Fitting a Nanobody to a Helical Surface of a gp41 Family Protein

A surface that mixes oily and charged side chains poses a double problem: a binder must cover the nonpolar patches without burying a charge that has no partner. The target here was such a surface, largely helical, on a Mu-like prophage FluMu gp41 family protein from Piscirickettsia, possibly a single domain of it. All structures and all shifts in binding came from computation, not measurement.

Target sequence: MQKYLLKHPLHSRGKKITCVNIRRAKVADLQEARYSENKLDNIIQLVSKLCNLPTPQVLELDQEDFSKITLLIIEHLCISHGGDSHFYQELWGPCIP

Starting nanobody: QVQLVESGGGLVQTGGSLRLSCAASGRTSSLIVMGWFRQAPGKEREFVSSIVLRSGIRFYANSVKGRFTISRDNAKNTVYLQMNSLKAEDTAVYYCAASRLFLWFDWSEENYAYWGQGTQVTVSS

Computed backbone of the complex, before any changes:
């Protein structure tokens, strides 16, 4: 579990959200985050599940915070691939233009 | 302010190899990712490869997987692109690019704030 402080807090239904807790992914999380042909939707669902944050609130994240959260997730997923020079598989690849 | 300088381009025969370098200078501590784009004559600039500077996680366009390898030397603020098994289709101007933002799902050039001047790579038969 990793704690991330939002640079741009969320405001939802009278509550201010200043941080998210990012849990470790399980195989089921990765499988379920491949449900759509739209890779952005899959990444949004993965963020929603790992941060325990409803999809509408994920969509309200500032792009800077979303970028940092997704970076933390991908770095955690790739730790098991041996280090800085050997990981060449991409989990979801580039988005279609 | 970040400045990027590419080197290592040139003329090479098909099947050959080249190694490109990109040195970053200025306020480099905020950079998250560096990478390479290329532009062939009459075509749009396209993503080639990128590397997350702190972790070394690497990304490649499908057209270069298995032939190109990106690497970094953080002590020198430099990234490298080792290009092997070169094809005529690899002929292009290669640009180094850098960003303070990483979007895992979107590798388009709009996400890169800093660009080098480009270095020509020509692959001849």
């Amino acid at each position: 579990m990793q704690k991330y402080l939002l640079k741009h807090p969320l405001h939802s239904r009278g509550k201010k959200i200043t941080c998210v807790n990012i849990r470790r992914a399980k195989v089921a999380d990765l499988q379920e985050a491949r449900y759509s042909e739209n890779k952005l939707d899959n990444i949004i669902q993965l963020v929603s599940k790992l941060c325990n944050l409803p999809t509408p609130q994920v969509l309200e994240l500032d792009q800077e915070d979303f970028s940092k959260i997704t970076l933390l997730i991908i770095e955690h997923l790739c730790i098991s691939h041996g280090g800085d020079s050997h990981f060449y598989q991409e989990l979801w690849g580039p988005c279609i233009p | 302010q970040v400045q990027l300088v590419e080197s290592g381009g040139g003329l090479v025969q098909t099947g050959g190899s080249l190694r490109l370098s990109c040195a970053a200078s200025g306020r480099t501590s905020s950079l998250i990712v560096m990478g390479w784009f290329r532009q062939a004559p009459g075509k749009e600039r396209e993503f080639v490869s990128s590397i997350v500077l702190r972790s070394g996680i690497r990304f490649y366009a499908n057209s270069v997987k298995g032939r190109f390898t990106i690497s970094r030397d953080n002590a020198k603020n430099t990234v490298y692109l080792q290009m092997n098994s070169l094809k005529a289709e690899d002929t292009a101007v290669y640009y180094c690019a850098a960003s303070r933002l990483f979007l895992w799902f979107d590798w388009s050039e709009e996400n890169y704030a800093y660009w080098g001047q480009g270095t020509q790579v020509t692959v001849s038969s």

Residues are numbered sequentially along each chain, not by an antibody scheme, and every change was made in the binder. At the start, its CDR2 loop lay against target L71, E75 and C78, while its CDR3 loop reached from target Q63 and S67 across to L40, I43 and W92. This design served as the first lead.

Variant 1. F102H, W104V and F105Y altered CDR3. The F102 backbone had hydrogen-bonded to target S67, W104 had touched target I43, I74 and W92, and F105 had met target L40, I43, F66 and C95. When binding was modelled, the result was a loss relative to the current lead. No reliable complex emerged. Shrinking one large side chain and making two others more polar may have weakened the nonpolar core.

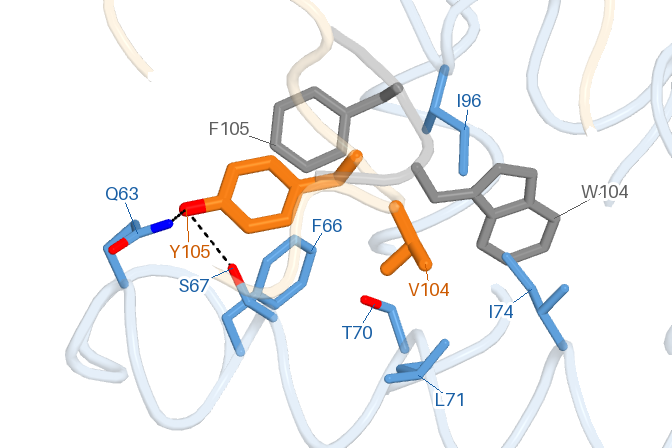
F105Y and W104V near target F66, T70 and I74, with old side chains gray, new ones orange and target residues blue. The close-ups each come from a single predicted structure, whose polar contacts are dashed; the description keeps to bonds found in a majority of the models.

Variant 2. L103M, W104Y and F105W replaced a leucine lying against target Q63 and S67 and the same two aromatic residues. Together they made for a better predicted binder and were carried forward. The binder shifted: M103 kept target Q63, Y104 met target K39 and W92 and hydrogen-bonded to the L91 backbone, and W105 covered target K39, L40, F66 and T70. Broad rings plausibly suited both the nonpolar residues and the lysine's hydrocarbon stem, though no single change could be credited.

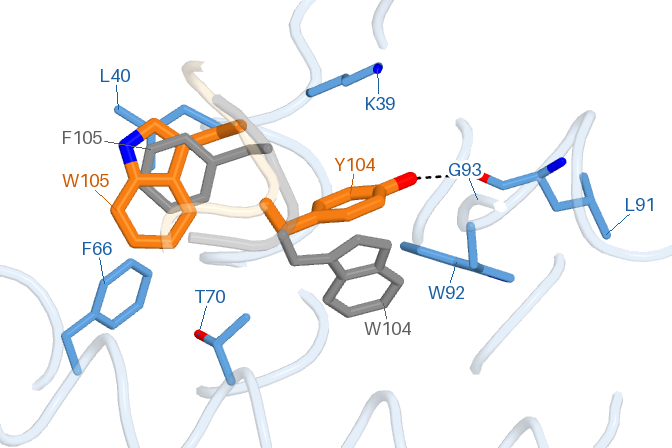
W104Y and F105W among target K39, L40, F66 and W92.

Variant 3. Y112F and A113G changed CDR3 residues that had no lasting hold on the target. Predicted affinity rose above that of the current lead, and both were kept. Neither new residue made steady contact, but binder Y104 gained target I43 and T70 while losing its hydrogen bond, and binder L101 replaced M103 against target Q63. The contacts offered no direct explanation; the loop may have settled differently.

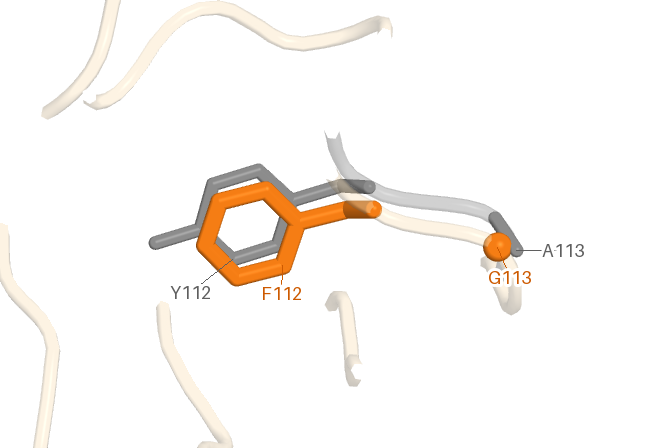
Y112F and A113G, with no target residue near enough to be drawn.

Variant 4. I57F enlarged a CDR2 residue that had rested on target E75 and C78. The computed result was a large loss relative to the current lead. F57 retained target C78 but exchanged E75 for I74. A rigid ring probably fitted this spot less well than the smaller, branched isoleucine.

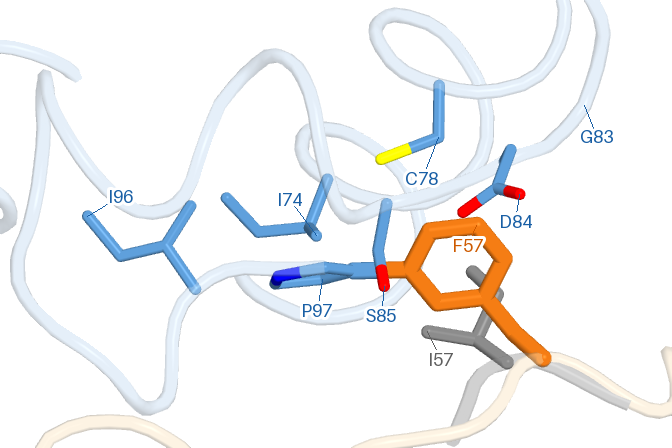
I57F beside target I74 and C78.

Variant 5. R54S, R58P and Y104P spanned both loops. R54 had formed a salt bridge with target E75, R58 had touched target I96, and Y104 had met target K39, I43, T70, I74, L91 and W92. The combination made for a worse predicted binder. S54 hydrogen-bonded to target E75, P58 had no steady partner, and P104 reached only target T70. Losing the salt bridge or the ring's broad coverage could have been responsible.

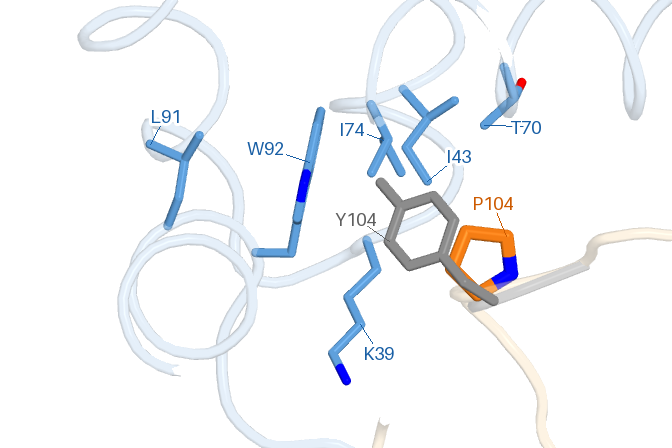
Y104P with target K39, I43, T70, I74 and W92.

Variant 6. S55R replaced a CDR2 serine that had nestled against target E75 and hydrogen-bonded to it. Predicted affinity sank far below that of the current lead, and the binder found no dependable placement. Although arginine complements glutamate in charge, binder R54 already paired with this one, and a second long cation may have lacked room.

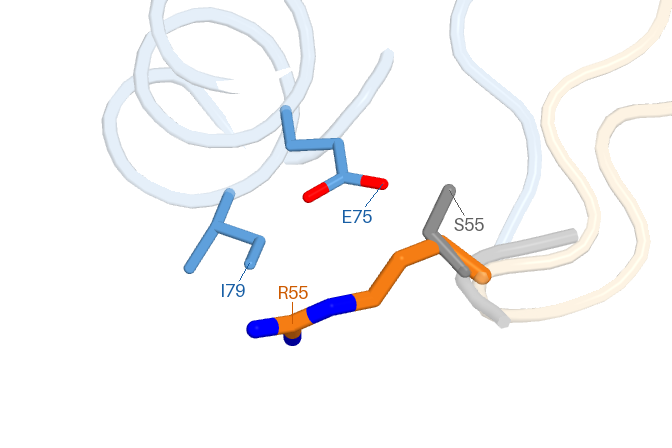
S55R near target E75 and I79.

Variant 7. G56P, I57Q and F102M came next. G56 had grazed target I96, I57 had met target E75 and C78, and F102 had covered target T70, L71 and I74 alongside its backbone bond to S67. Modelled binding showed a large loss, with no well-defined complex. A constrained turn, a polar residue at 57 and a missing ring at 102 were all possible causes.

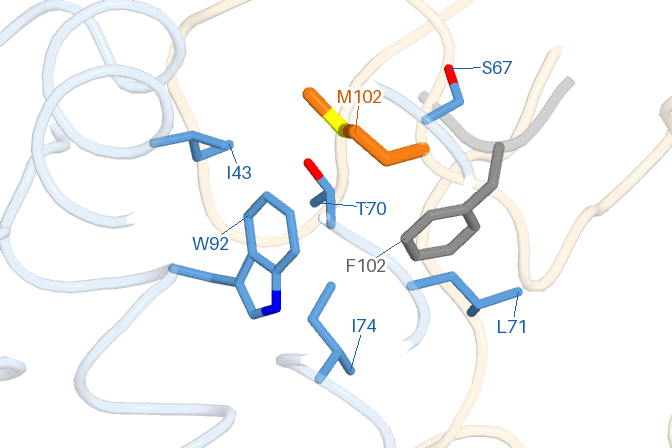
F102M near target S67, T70, L71 and I74.

Variant 8. R58P, alone this time, replaced the CDR2 arginine lying against target I96. It made for a better predicted binder and joined the lead. The binder repositioned, bringing both P58 and I57 against target W92, F59 against target I96 and framework Y60 against target Q89. Binder Y104 now hydrogen-bonded to the backbone of target P97. Proline probably stiffened the loop while offering the tryptophan a compact nonpolar ring, a benefit apparently outweighed in variant 5.

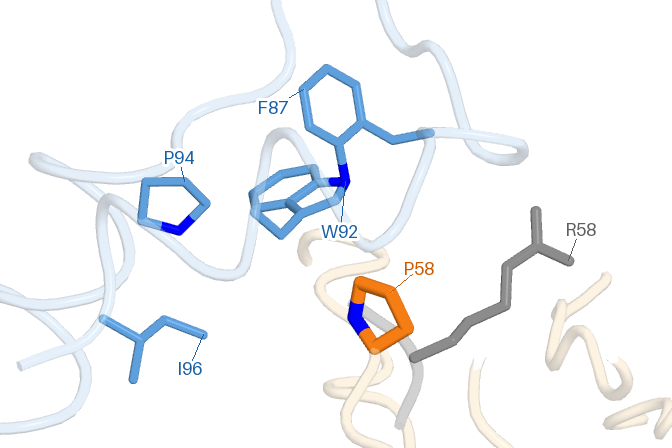
R58P near target F87, W92, P94 and I96.

Variant 9. P58T, F102V and Y104F changed the proline on target W92, the ring over target T70, L71 and I74, and the tyrosine bonded to target P97. Predicted affinity fell far below that of the current lead. No consistent binding position remained. Loop rigidity, nonpolar coverage and the tyrosine hydroxyl had been altered together, so their effects could not be separated.

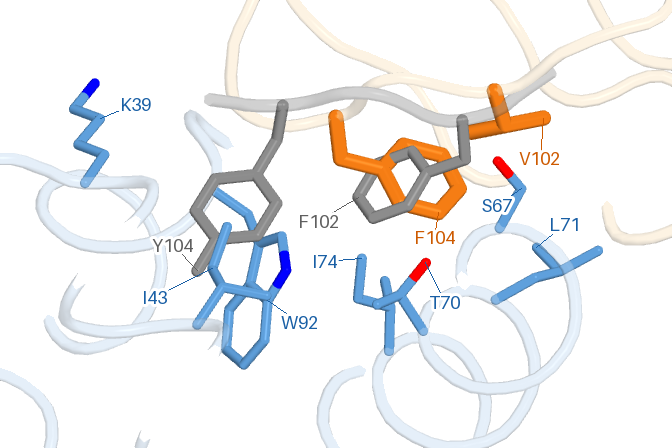
Y104F and F102V near target I43, T70, L71 and I74.

Variant 10. F102G and W105V replaced the rings covering target T70, L71 and I74 and target K39, L40, I43, F66 and T70, respectively. The calculated result was a large loss relative to the current lead, and the complex could not be modelled reliably. Glycine and valine presumably left much of this surface uncovered.

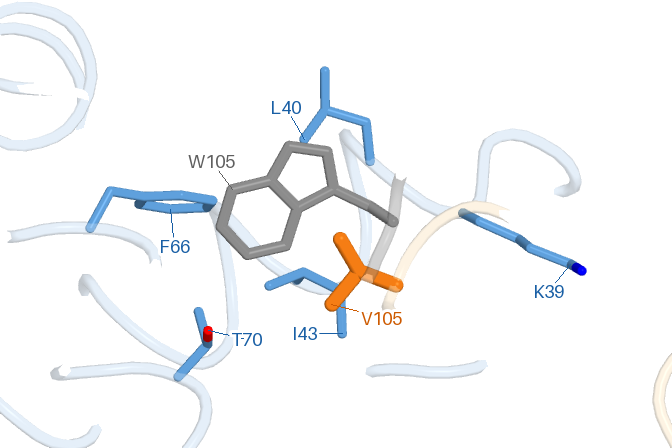
W105V with target K39, L40, I43, F66 and T70.

Variant 11. R54S, M103L and E110G changed the salt-bridge partner of target E75, a methionine just brushing target Q63, and a glutamate without steady contact. They made for a far worse predicted binder, with no settled orientation. The missing salt bridge was a likely contributor, but variant 5 had retained a defined complex with S54, so the other changes may also have mattered.

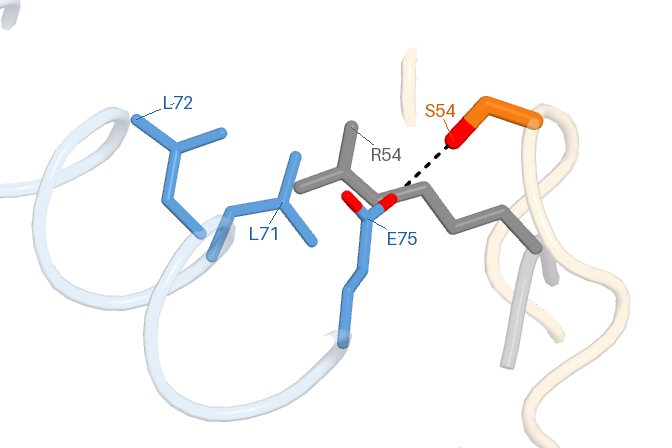
R54S beside target L71, L72 and E75.

Variant 12. F102R and Y104M replaced the phenylalanine over target T70, L71 and I74 and the tyrosine against target K39, I43, I74 and I96. Predicted affinity dropped far below that of the current lead. No trustworthy complex formed. Arginine would have brought a charge onto a largely nonpolar patch, while methionine lacked tyrosine's flat face and hydroxyl.

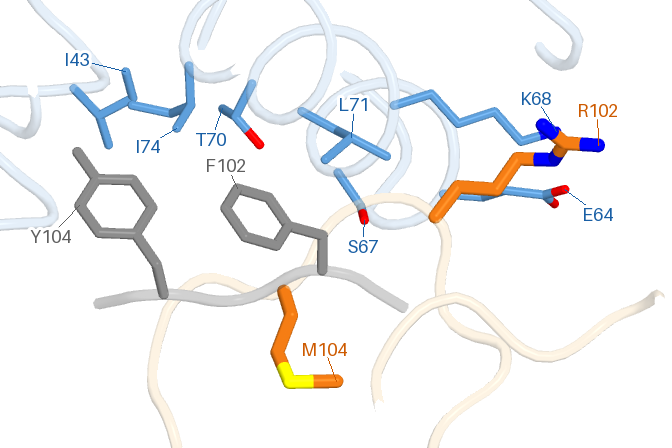
F102R and Y104M, overlaid on the earlier design's pose, near target I43, S67, T70, L71 and I74.

Variant 13. R54P and F59K altered CDR2, where R54 had touched target L71 and paired with E75, and F59 had leaned on target I96. Computed binding showed a large loss, and the placement became uncertain. Proline could not supply the salt bridge, and lysine was probably a poor neighbor for isoleucine.

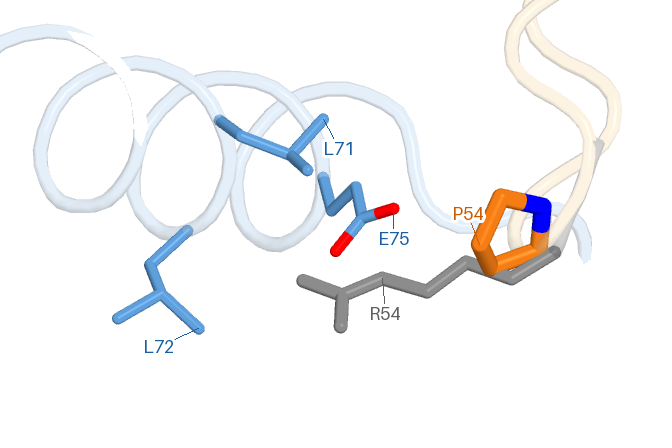
R54P, superimposed on the earlier design's pose, beside target L71, L72 and E75.

Variant 14. I57K and Y104A changed residues that shared target I74; I57 had also met target E75, C78 and W92, and Y104 target K39, I43 and I96. The pair made for a far worse predicted binder, without a credible complex. Despite the nearby glutamate, lysine may have been too polar here, and alanine too small.

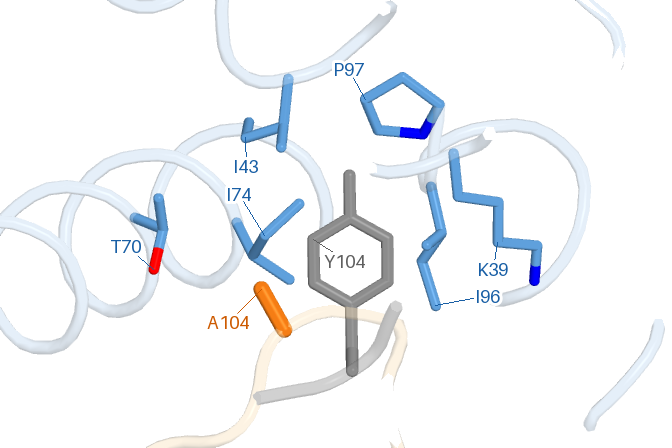
Y104A, laid onto the earlier design's pose, with target K39, I43, I74, I96 and P97.

Variant 15. R54K, L101K and F102P replaced the residues contacting target E75, Q63 and S67, respectively. Predicted affinity sank far below that of the current lead, and no clear binding mode appeared. Lysine preserved the charge at 54, but proline at 102 removed both the aromatic ring and the backbone NH, possibly breaking the bond to target S67. The changes at 54 and 101 could also have contributed.

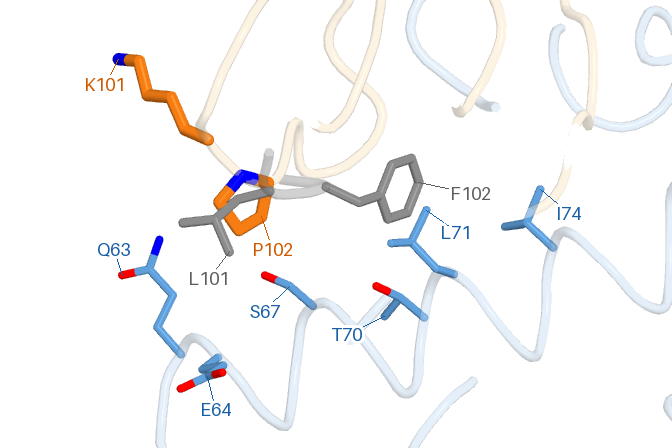
F102P and L101K near target Q63, E64, S67 and L71.

Variant 16. Y104V alone replaced the tyrosine that had met target K39, I43, I74 and I96 and hydrogen-bonded to the P97 backbone. The modelled result was a large loss relative to the current lead. V104 reached only target I74 and W92, and as the binder shifted, its I57 and P58 left target W92. Nonpolar character was evidently not enough; the position seemed to need a large ring's reach, perhaps aided by hydrogen bonding.

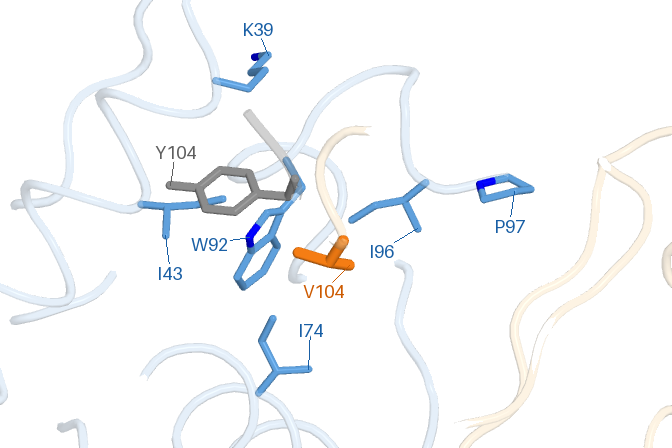
Y104V among target K39, I43, I74, W92 and P97.

Variant 17. P58T alone replaced the proline resting on target W92. It made for a far worse predicted binder. T58 merely skimmed target P94 and I96, and in the altered arrangement binder I57 lost target W92 and binder F59 lost target I96. As in variant 8, proline appeared to position its neighbors as well as making its own contact.

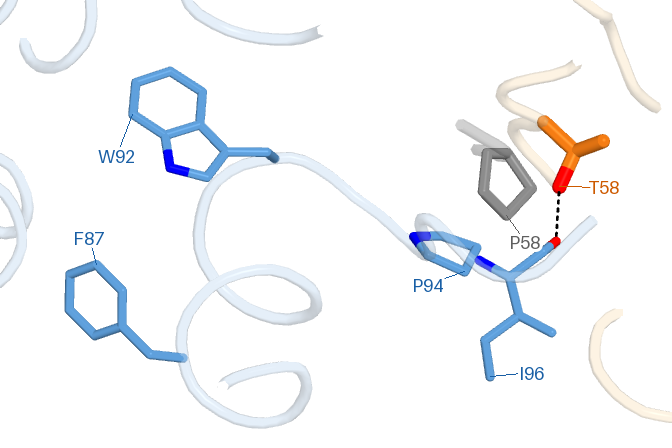
P58T near target F87, W92, P94 and I96.

The best design overall was variant 8, carrying R58P, L103M, W104Y, F105W, Y112F and A113G. Its predicted binding was far better than that of the start, and its interface was modelled with confidence.

Final design: QVQLVESGGGLVQTGGSLRLSCAASGRTSSLIVMGWFRQAPGKEREFVSSIVLRSGIPFYANSVKGRFTISRDNAKNTVYLQMNSLKAEDTAVYYCAASRLFMYWDWSEENFGYWGQGTQVTVSS

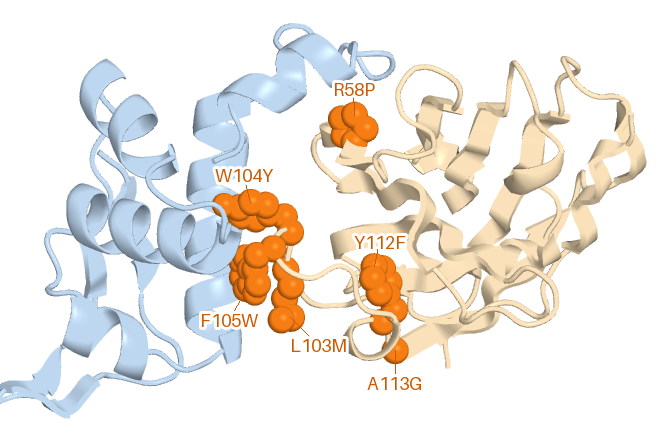
The whole final complex, with the target pale blue, the binder pale orange and side chains that differ from the start as orange spheres.

For this target, the predictions favored aromatic coverage from CDR3: binder F102 over target T70, L71 and I74 with its backbone bonded to S67, Y104 reaching target K39, I43, I74 and the P97 backbone, and W105 over target L40 and F66. In CDR2 they favored R54 and a small, hydrogen-bonding S55 at target E75, a branched I57 by target C78, and a rigid P58 against target W92, with F59 beside target I96. Single changes supported the choices at 55, 57, 58 and 104; the others rested on contacts and combined changes. The predictions argued against shrinking the CDR3 rings, adding bulk at 55 or 57, giving up the proline at 58, and placing charges against the nonpolar patches.